User: The target is the antibiotic biosynthesis monooxygenase from Desulfobacteraceae, possibly one domain of it.
Target sequence: MKISAVTVRVKKTFVNDFIEASKIHQADTVKEEGNLRFDFLQSLDDPTLFLFYEAYKSQADIEIHRKADSYRSWREAVDPWMSVPRVGVGYRAVAPDEGESFGYP
Starting nanobody, numbered sequentially: EVQLQESGGGLVQAGGSLRLSCAASGSISSFFQTGWYRQAPGKQREVVAVILSSGTTDYVDSVKGRFTISRDNAKNTVYLQMNSLKPEDTAVYYCNVIALSPRIFVEWGKGTLVTVSS

Folding the sequences together gives this model.
């Protein structure tokens, strides 16, 4: 199982546009067989700051996601709106334990 | 299916002007965003200007005040007015369109060459 937290900061004028596009991206991503979780979160303190909390069954499933036309189209749409490059950090599940219960109920 | 065709590129002296056009085979009023990008030799493609369906525009800093993006929904055409051209503006210019619903979709044009001589 592969877990990551991806931080995105967007230009102020595109915050609502980023929310609209990324809600669609989230809905598409959770349909992928290898996806366990794809949460799209906005900071309470800074409306330009977002977090994607992601979990996949394997590294191969992340590669499938990154090659998908929907992912490429989302990146092309939102890249001009980002104020800084996105930052991804990988994690290991400590609790709850890895397995089928880690995803959505 | 949407096809995009850029035109208006060519050779121009520094300080000159060009107007690029991007004609769409379908309605552009339904797209969330239309944009102009450019790729100089040996460089990555970069955004130049975007215009959203709302009318909101954004530009890369190096072209602010010199370039203007606009659209004509009746003609299904997006324009880039390029004034005060510099040799560093030399690139292949591409337009694109972005739809969000029912799914995120991007389509690119084939590009038009702009050469700015000193």
């Amino acid at each position: 199982m592969k877990i990551s937290a991806v931080t995105v900061r967007v230009k102020k004028t595109f915050v609502n546009d980023f929310i609209e596009a990324s809600k669609i991206h989230q809905a598409d991503t959770v349909k992928e067989e290898g996806n366990l979780r794809f949460d799209f979160l906005q900071s309470l303190d800074d409306p330009t700051l977002f977090l994607f909390y992601e979990a996949y069954k394997s590294q191969a499933d992340i590669e499938i996601h990154r090659k998908a036309d929907s992912y490429r189209s989302w990146r092309e749409a939102v890249d001009p709106w980002m104020s800084v490059p996105r930052v991804g950090v990988g994690y290991r599940a400590v609790a709850p334990d890895e397995g089928e219960s880690f995803g959505y109920p | 299916e949407v096809q995009l065709q850029e035109s208006g590129g060519g050779l121009v002296q520094a300080g000159g002007s060009l107007r690029l056009s991007c004609a769409a085979s379908g309605s552009i009023s339904s797209f969330f965003q239309t944009g102009w990008y450019r790729q100089a030799p040996g460089k990555q493609r970069e955004v130049v200007a975007v215009i959203l369906s709302s009318g909101t525009t954004d530009y890369v800093d190096s072209v602010k005040g010199r370039f203007t993006i606009s659209r004509d929904n009746a003609k299904n055409t997006v324009y880039l007015q390029m004034n005060s051209l510099k040799p560093e503006d030399t690139a292949v210019y591409y337009c694109n369109v972005i739809a969000l619903s029912p799914r995120i979709f991007v389509e690119w044009g084939k590009g038009t060459l702009v050469t700015v001589s000193s």
No measured affinities stand behind anything said here about binding; the structures and the outcomes are all computed. The first round makes two mutations in CDR3, F105A and V106W. How does the pair fare?

Expert: It falls far behind the parent sequence in the prediction, so neither mutation is kept. In the parent, V106 rests against the target's S73 and E76, while F105 only grazes S73. With both changed, the model no longer places either residue reliably, so there are no new contacts to interpret. Trading a small side chain for a very bulky one at 106 may be part of the trouble, but the pair can't be separated.

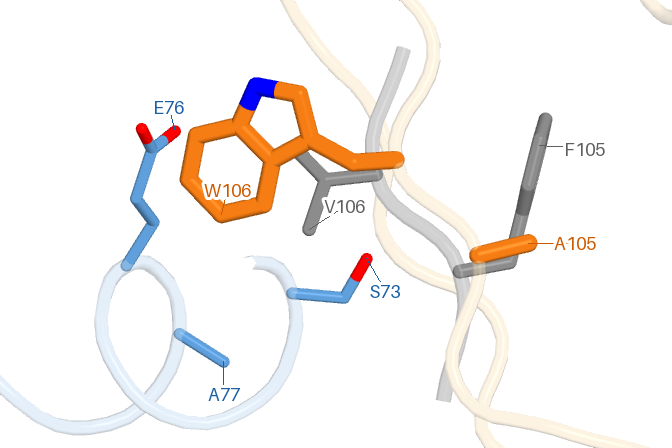
Close-up of F105A and V106W, with the old side chains in gray, the new ones in orange and the target's S73, E76 and A77 in blue. Only one of the repeated predictions is pictured each time, with dashes for its possible hydrogen bonds; the text goes by what most predictions agree on, which may be fewer bonds.

User: The next round starts from the same parent sequence and combines T56I in CDR2 with R103S in CDR3. What happens?

Expert: This pair comes out ahead in the prediction, and both mutations are carried forward. T56 has no lasting contact with the target, whereas I56 lies against the target's F14. At 103, the arginine only brushes I24, and the serine touches I24 and D28 just as lightly. A plausible reason for the gain is the greasy isoleucine meeting an aromatic ring, though the share owed to R103S is unknown.

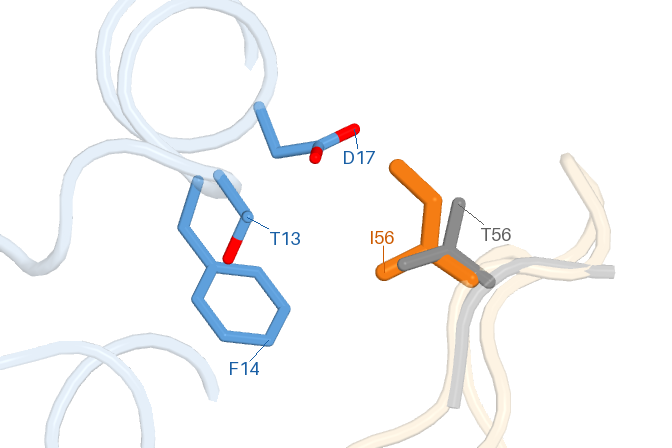
Close-up of T56I, with the target's T13, F14 and D17.

User: Now the parent sequence has I56 and S103. What does L52M, also in CDR2, do to it?

Expert: It is predicted to be strongly advantageous, and M52 joins the parent sequence. L52 already sits against the target's F14 and D17; M52 keeps both and adds W81. Methionine is long and nonpolar, which probably helps it touch both aromatic residues. Elsewhere in the model, the binder's S103 now forms a hydrogen bond with the target's D28.

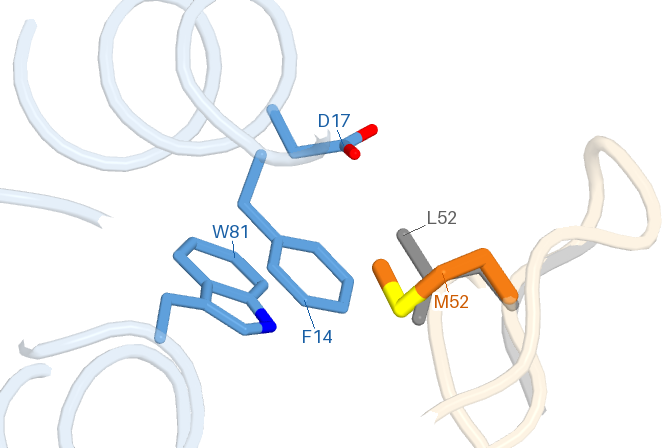
Close-up of L52M, with the target's F14, D17 and W81.

User: Back to position 106 in CDR3, this time with a polar side chain: V106Q. How does it compare with the new parent?

Expert: The modelled interface deteriorates, and V106 stays. Q106 still lies against the target's S73 and E76, and its backbone gains a hydrogen bond to S73. Other contacts shift: the binder's Y37 picks up a hydrogen bond to E76, but Q33 loses both its hydrogen bond and its packing with W81, and V50 moves off P80. Perhaps a polar amide suits this spot less well than a compact nonpolar group, and the new hydrogen bonds don't make up for it.

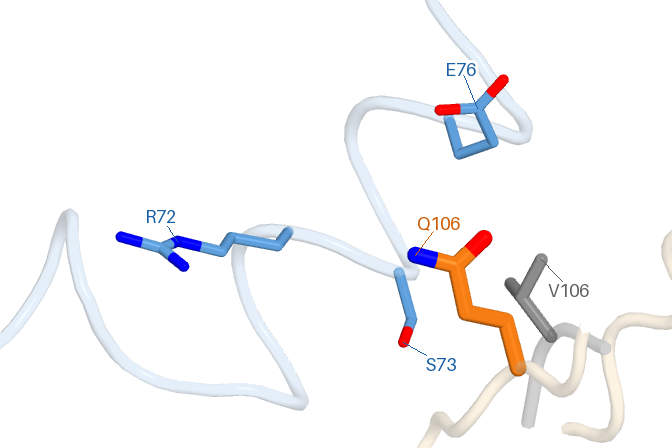
Close-up of V106Q, with the target's R72, S73 and E76.

User: The next round pairs D58W in CDR2 with S103K in CDR3. What is the verdict?

Expert: The double mutant is expected to be a much weaker binder than the parent sequence, and it is dropped. D58 forms a salt bridge with the target's K11 and also touches F14. W58 still reaches both residues, but it has no negative charge to pair with the lysine. K103 holds no lasting contact, so the hydrogen bond from S103 to D28 is gone. The binder's W108 also loses its hydrogen bond to E76. The lost charge pairing is a likely contributor, but the round can't say which mutation costs more.

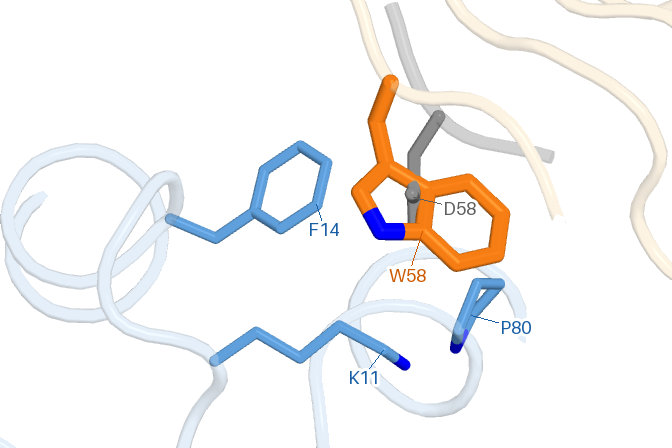
Close-up of D58W, with the target's K11, F14 and P80.

User: Then take position 103 alone. What does S103Q do?

Expert: It comes out behind in the prediction, and the serine is retained. S103 has its hydrogen bond to the target's D28; Q103 could in principle form one too, yet the model shows it with no lasting contact. The longer side chain may simply not settle where the small serine does.

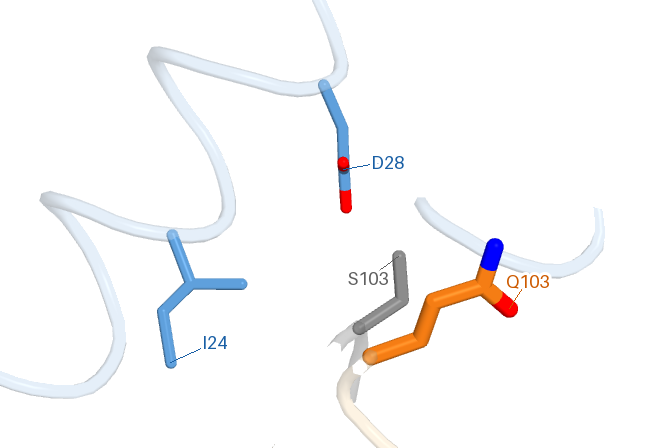
Close-up of S103Q, with the target's I24 and D28.

User: And a short but acidic side chain at the same place, S103D?

Expert: This one is also predicted to be damaging, so S103 remains. The mutation puts a negative charge close to the target's D28, which is itself negative, and the hydrogen bond made by the serine disappears. Repulsion between like charges is the natural inference.

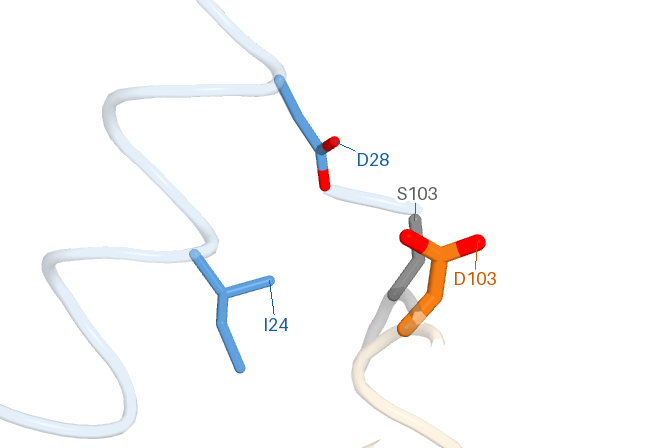
Close-up of S103D, with the target's I24 and D28.

User: Further along CDR3, I104F replaces a branched aliphatic side chain with an aromatic one. Does the prediction favor it?

Expert: No, the modelled interface deteriorates badly, and I104 is kept. Both side chains touch the same four target residues: A21, I24, S73 and W74. The visible losses are elsewhere, in the hydrogen bonds from the binder's S103 to D28 and from W108 to E76. The phenylalanine may be too large for this site, pushing its neighbors out of place.

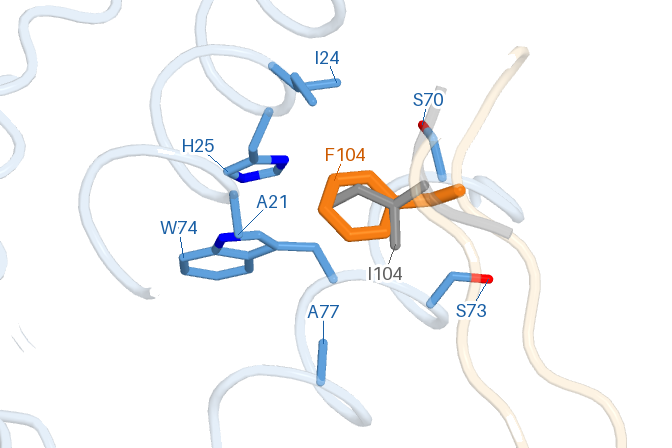
Close-up of I104F, with the target's A21, I24, H25, S70, S73, W74 and A77.

User: What about L100P, nearer the start of the same loop?

Expert: It is expected to be a far weaker binder, and the parent sequence is unchanged. L100 lies against the target's E20, A21 and I24, while P100 keeps only a faint touch on I24. The binder's F32 also shifts, gaining A21 but losing D17. Proline's smaller side chain probably can't cover the surface that leucine does.

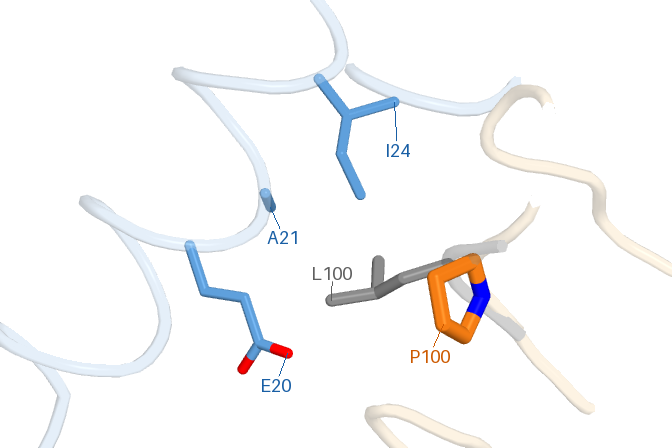
Close-up of L100P, with the target's E20, A21 and I24.

User: Position 58 comes up again, now by itself, with D58H. Can histidine stand in for the aspartate?

Expert: Not according to the prediction, where it comes out behind; D58 stays. H58 touches the target's K11 and F14 and adds P80, so it has no shortage of neighbors. What it lacks is the negative charge that forms the salt bridge with K11. Histidine is polar and can even carry some positive charge, which would suit a lysine poorly.

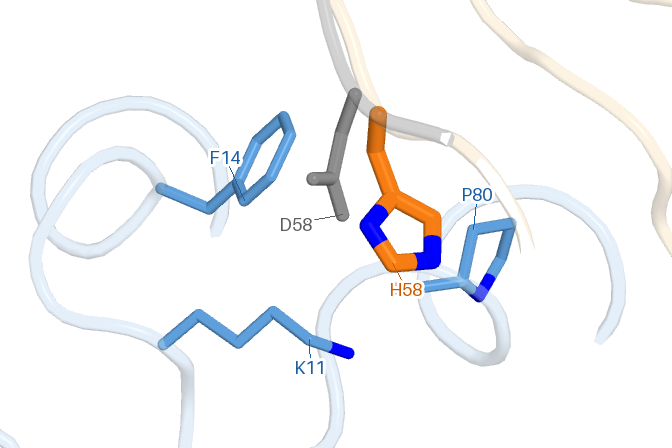
Close-up of D58H, with the target's K11, F14 and P80.

User: The next round changes two CDR3 residues together, L100F and I104L. Where does that land?

Expert: Far behind the parent sequence in the prediction, so both originals stay. F100 still meets the target's E20 and I24 but loses A21. L104 keeps S73 and W74 but gives up A21 and I24. The pair therefore covers less of the nonpolar patch around A21 and I24, a likely reason for the drop, though the blame can't be divided.

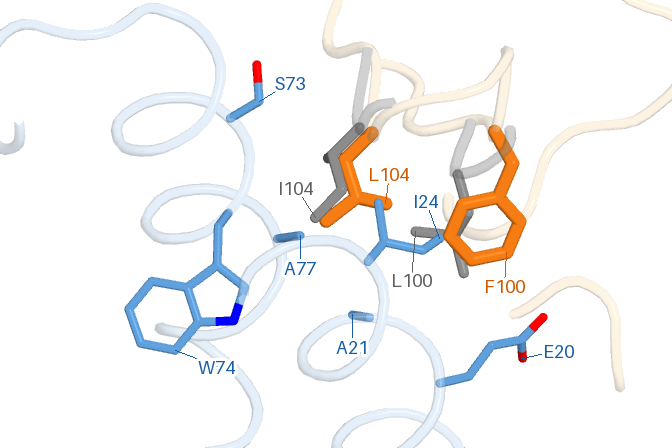
Close-up of L100F and I104L, with the target's E20, A21, I24, S73, W74 and A77.

User: I104L returns in the next round, now beside F32L in CDR1. How does this combination do?

Expert: It is predicted to be damaging, and neither mutation is adopted. F32 spans the target's D17 and W81, whereas L32 touches only W81. L104 keeps A21, S73 and W74 but loses I24. The binder's I56 also leaves F14, and S103 loses its hydrogen bond to D28. Leucine is smaller than phenylalanine and has no aromatic ring, which may explain the lost reach at 32, but the two effects remain tangled.

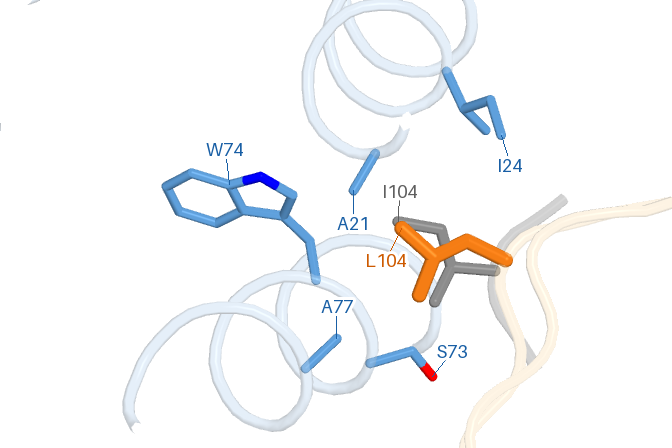
Close-up of I104L, with the target's A21, I24, S73, W74 and A77.

User: Another CDR3 pair follows: L100I with I104V. These are gentle swaps between aliphatic side chains. Are they tolerated?

Expert: They are not; the pair is expected to bind far more weakly, and the parent sequence stands. I100 touches the same target residues as L100, namely E20, A21 and I24. V104 keeps S73 and W74 but loses A21 and I24. The visible loss is at 104, where valine is one carbon shorter, but this round alone doesn't isolate it.

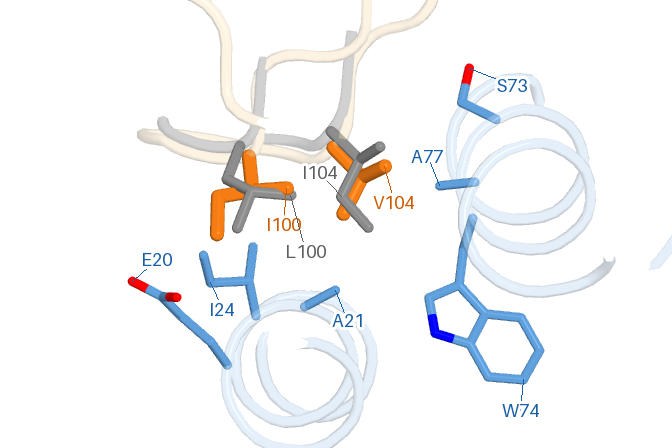
Close-up of L100I and I104V, with the target's E20, A21, I24, S73, W74 and A77.

User: Then what does I104V do alone?

Expert: The modelled interface is worse than the parent's, so I104 is kept. V104 holds on to the target's I24, S73 and W74 but loses A21, and the binder's V106 loses its touch on E76. Valine's smaller bulk probably fills the site less completely. The pair fell further than this single mutation does, so L100I may add harm of its own, although it isn't tested alone.

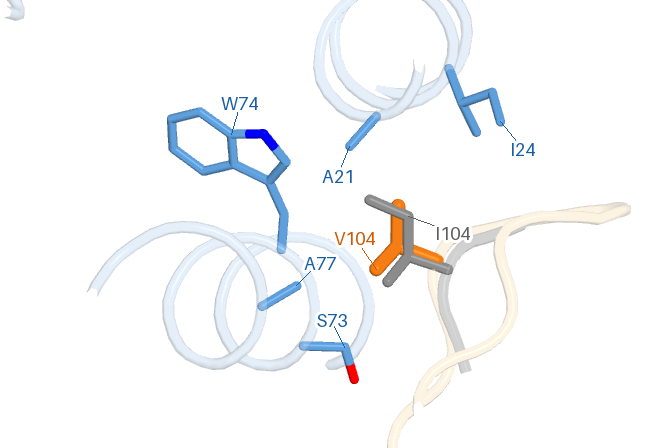
Close-up of I104V, with the target's A21, I24, S73, W74 and A77.

User: And L100F without its earlier partner?

Expert: It, too, comes out behind in the prediction, and L100 stays. F100 meets the same three target residues as the leucine, E20, A21 and I24, so the contacts don't explain the result. A bulky, flat ring may fit less comfortably here than a compact aliphatic chain, but that is only a guess.

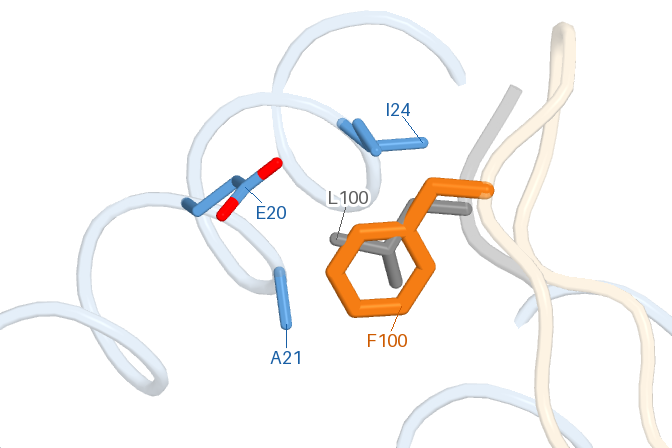
Close-up of L100F, with the target's E20, A21 and I24.

User: Next is I98V, at the start of CDR3's contact with the target. What does trimming that side chain do?

Expert: It is predicted to be advantageous, and V98 enters the parent sequence. Both the isoleucine and the valine rest against the target's A77, so the contacts give no reason for the gain. Perhaps the slightly smaller side chain sits more easily beside this small alanine.

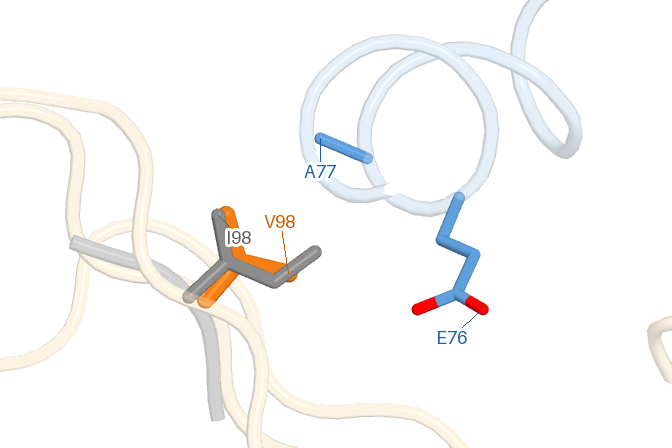
Close-up of I98V, with the target's E76 and A77.

User: With V98 in place, the next round combines M52I in CDR2 with I104L in CDR3. What is the outcome?

Expert: The pair falls far behind the parent sequence and is discarded. I52 keeps the target's F14 but loses D17 and W81, while L104 touches the same four residues as I104. The binder's V106 gains A77, but Q33 loses its side-chain hydrogen bond to the backbone of A77. The shorter isoleucine at 52 probably can't reach as far as methionine, yet I104L may also contribute.

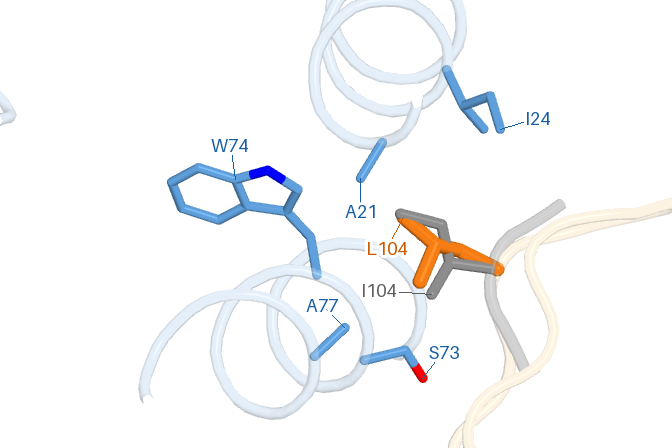
Close-up of I104L, with the target's A21, I24, S73, W74 and A77.

User: D58M puts a nonpolar side chain where the aspartate sits. How does that compare?

Expert: It is predicted to be tolerated, roughly level with the parent sequence, but with no gain it isn't carried forward. M58 gives up the salt bridge with the target's K11, keeps F14 and adds P80. Added nonpolar contact may offset the lost charge pairing. H58 reaches P80 as well but comes out behind, perhaps because it is more polar.

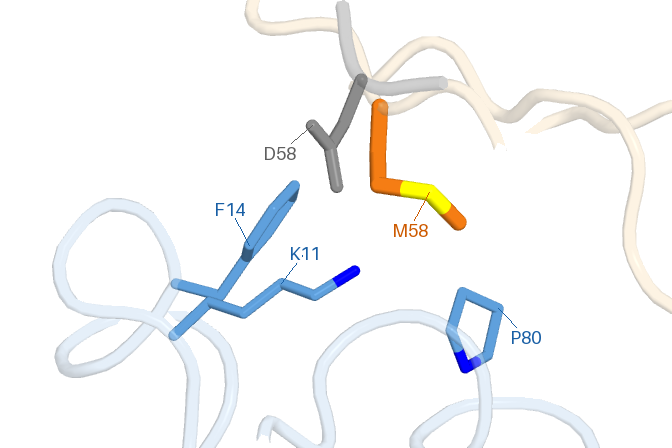
Close-up of D58M, with the target's K11, F14 and P80.

User: Which sequence stands at the end, and what does it teach about this target?

Expert: The best design carries T56I, R103S, L52M and I98V, and is predicted to be a far stronger binder than the starting nanobody.
Final nanobody: EVQLQESGGGLVQAGGSLRLSCAASGSISSFFQTGWYRQAPGKQREVVAVIMSSGITDYVDSVKGRFTISRDNAKNTVYLQMNSLKPEDTAVYYCNVVALSPSIFVEWGKGTLVTVSS

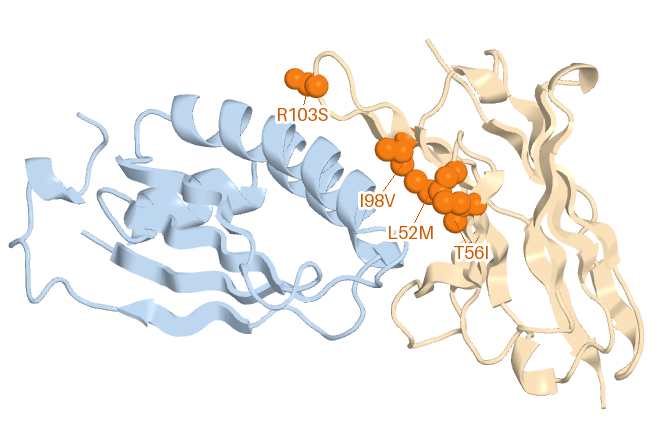
The whole final complex, with the target in pale blue, the binder in pale orange and the side chains that differ from the start as orange spheres.

The predictions favor a mostly nonpolar binding face with a few well-placed polar contacts. In CDR2, position 52 wants a long, flexible, nonpolar side chain: M52 spans the target's F14, D17 and W81. I56 adds nonpolar contact with F14, though its benefit was only seen together with R103S. At 58, aspartate pairs with K11; methionine does about as well, histidine does worse, and tryptophan failed only in company.

In CDR3, I104 sits among A21, I24, S73 and W74, and seems closely matched in size: phenylalanine and valine both lose ground, and leucine appears only in pairs that fail. L100 covers E20, A21 and I24, and neither proline nor phenylalanine replaces it well. A small aliphatic residue suits 98, beside A77, and V106 is preferred to glutamine against S73 and E76.

At 103, a small, uncharged serine is favored over glutamine or aspartate. Its hydrogen bond to D28 is not among the final design's listed contacts, so that explanation is less secure than the preference itself. Around these, F32 rests on D17 and W81, Q33 hydrogen-bonds to W81 and the backbone of A77, and W108 hydrogen-bonds to E76.

What to avoid, then, is negative charge near D28, a polar side chain at 106, and changes of size or shape at 100 and 104. Keeping the same contacts is no guarantee either: I104F and L100F both do so, and both are predicted to bind less well.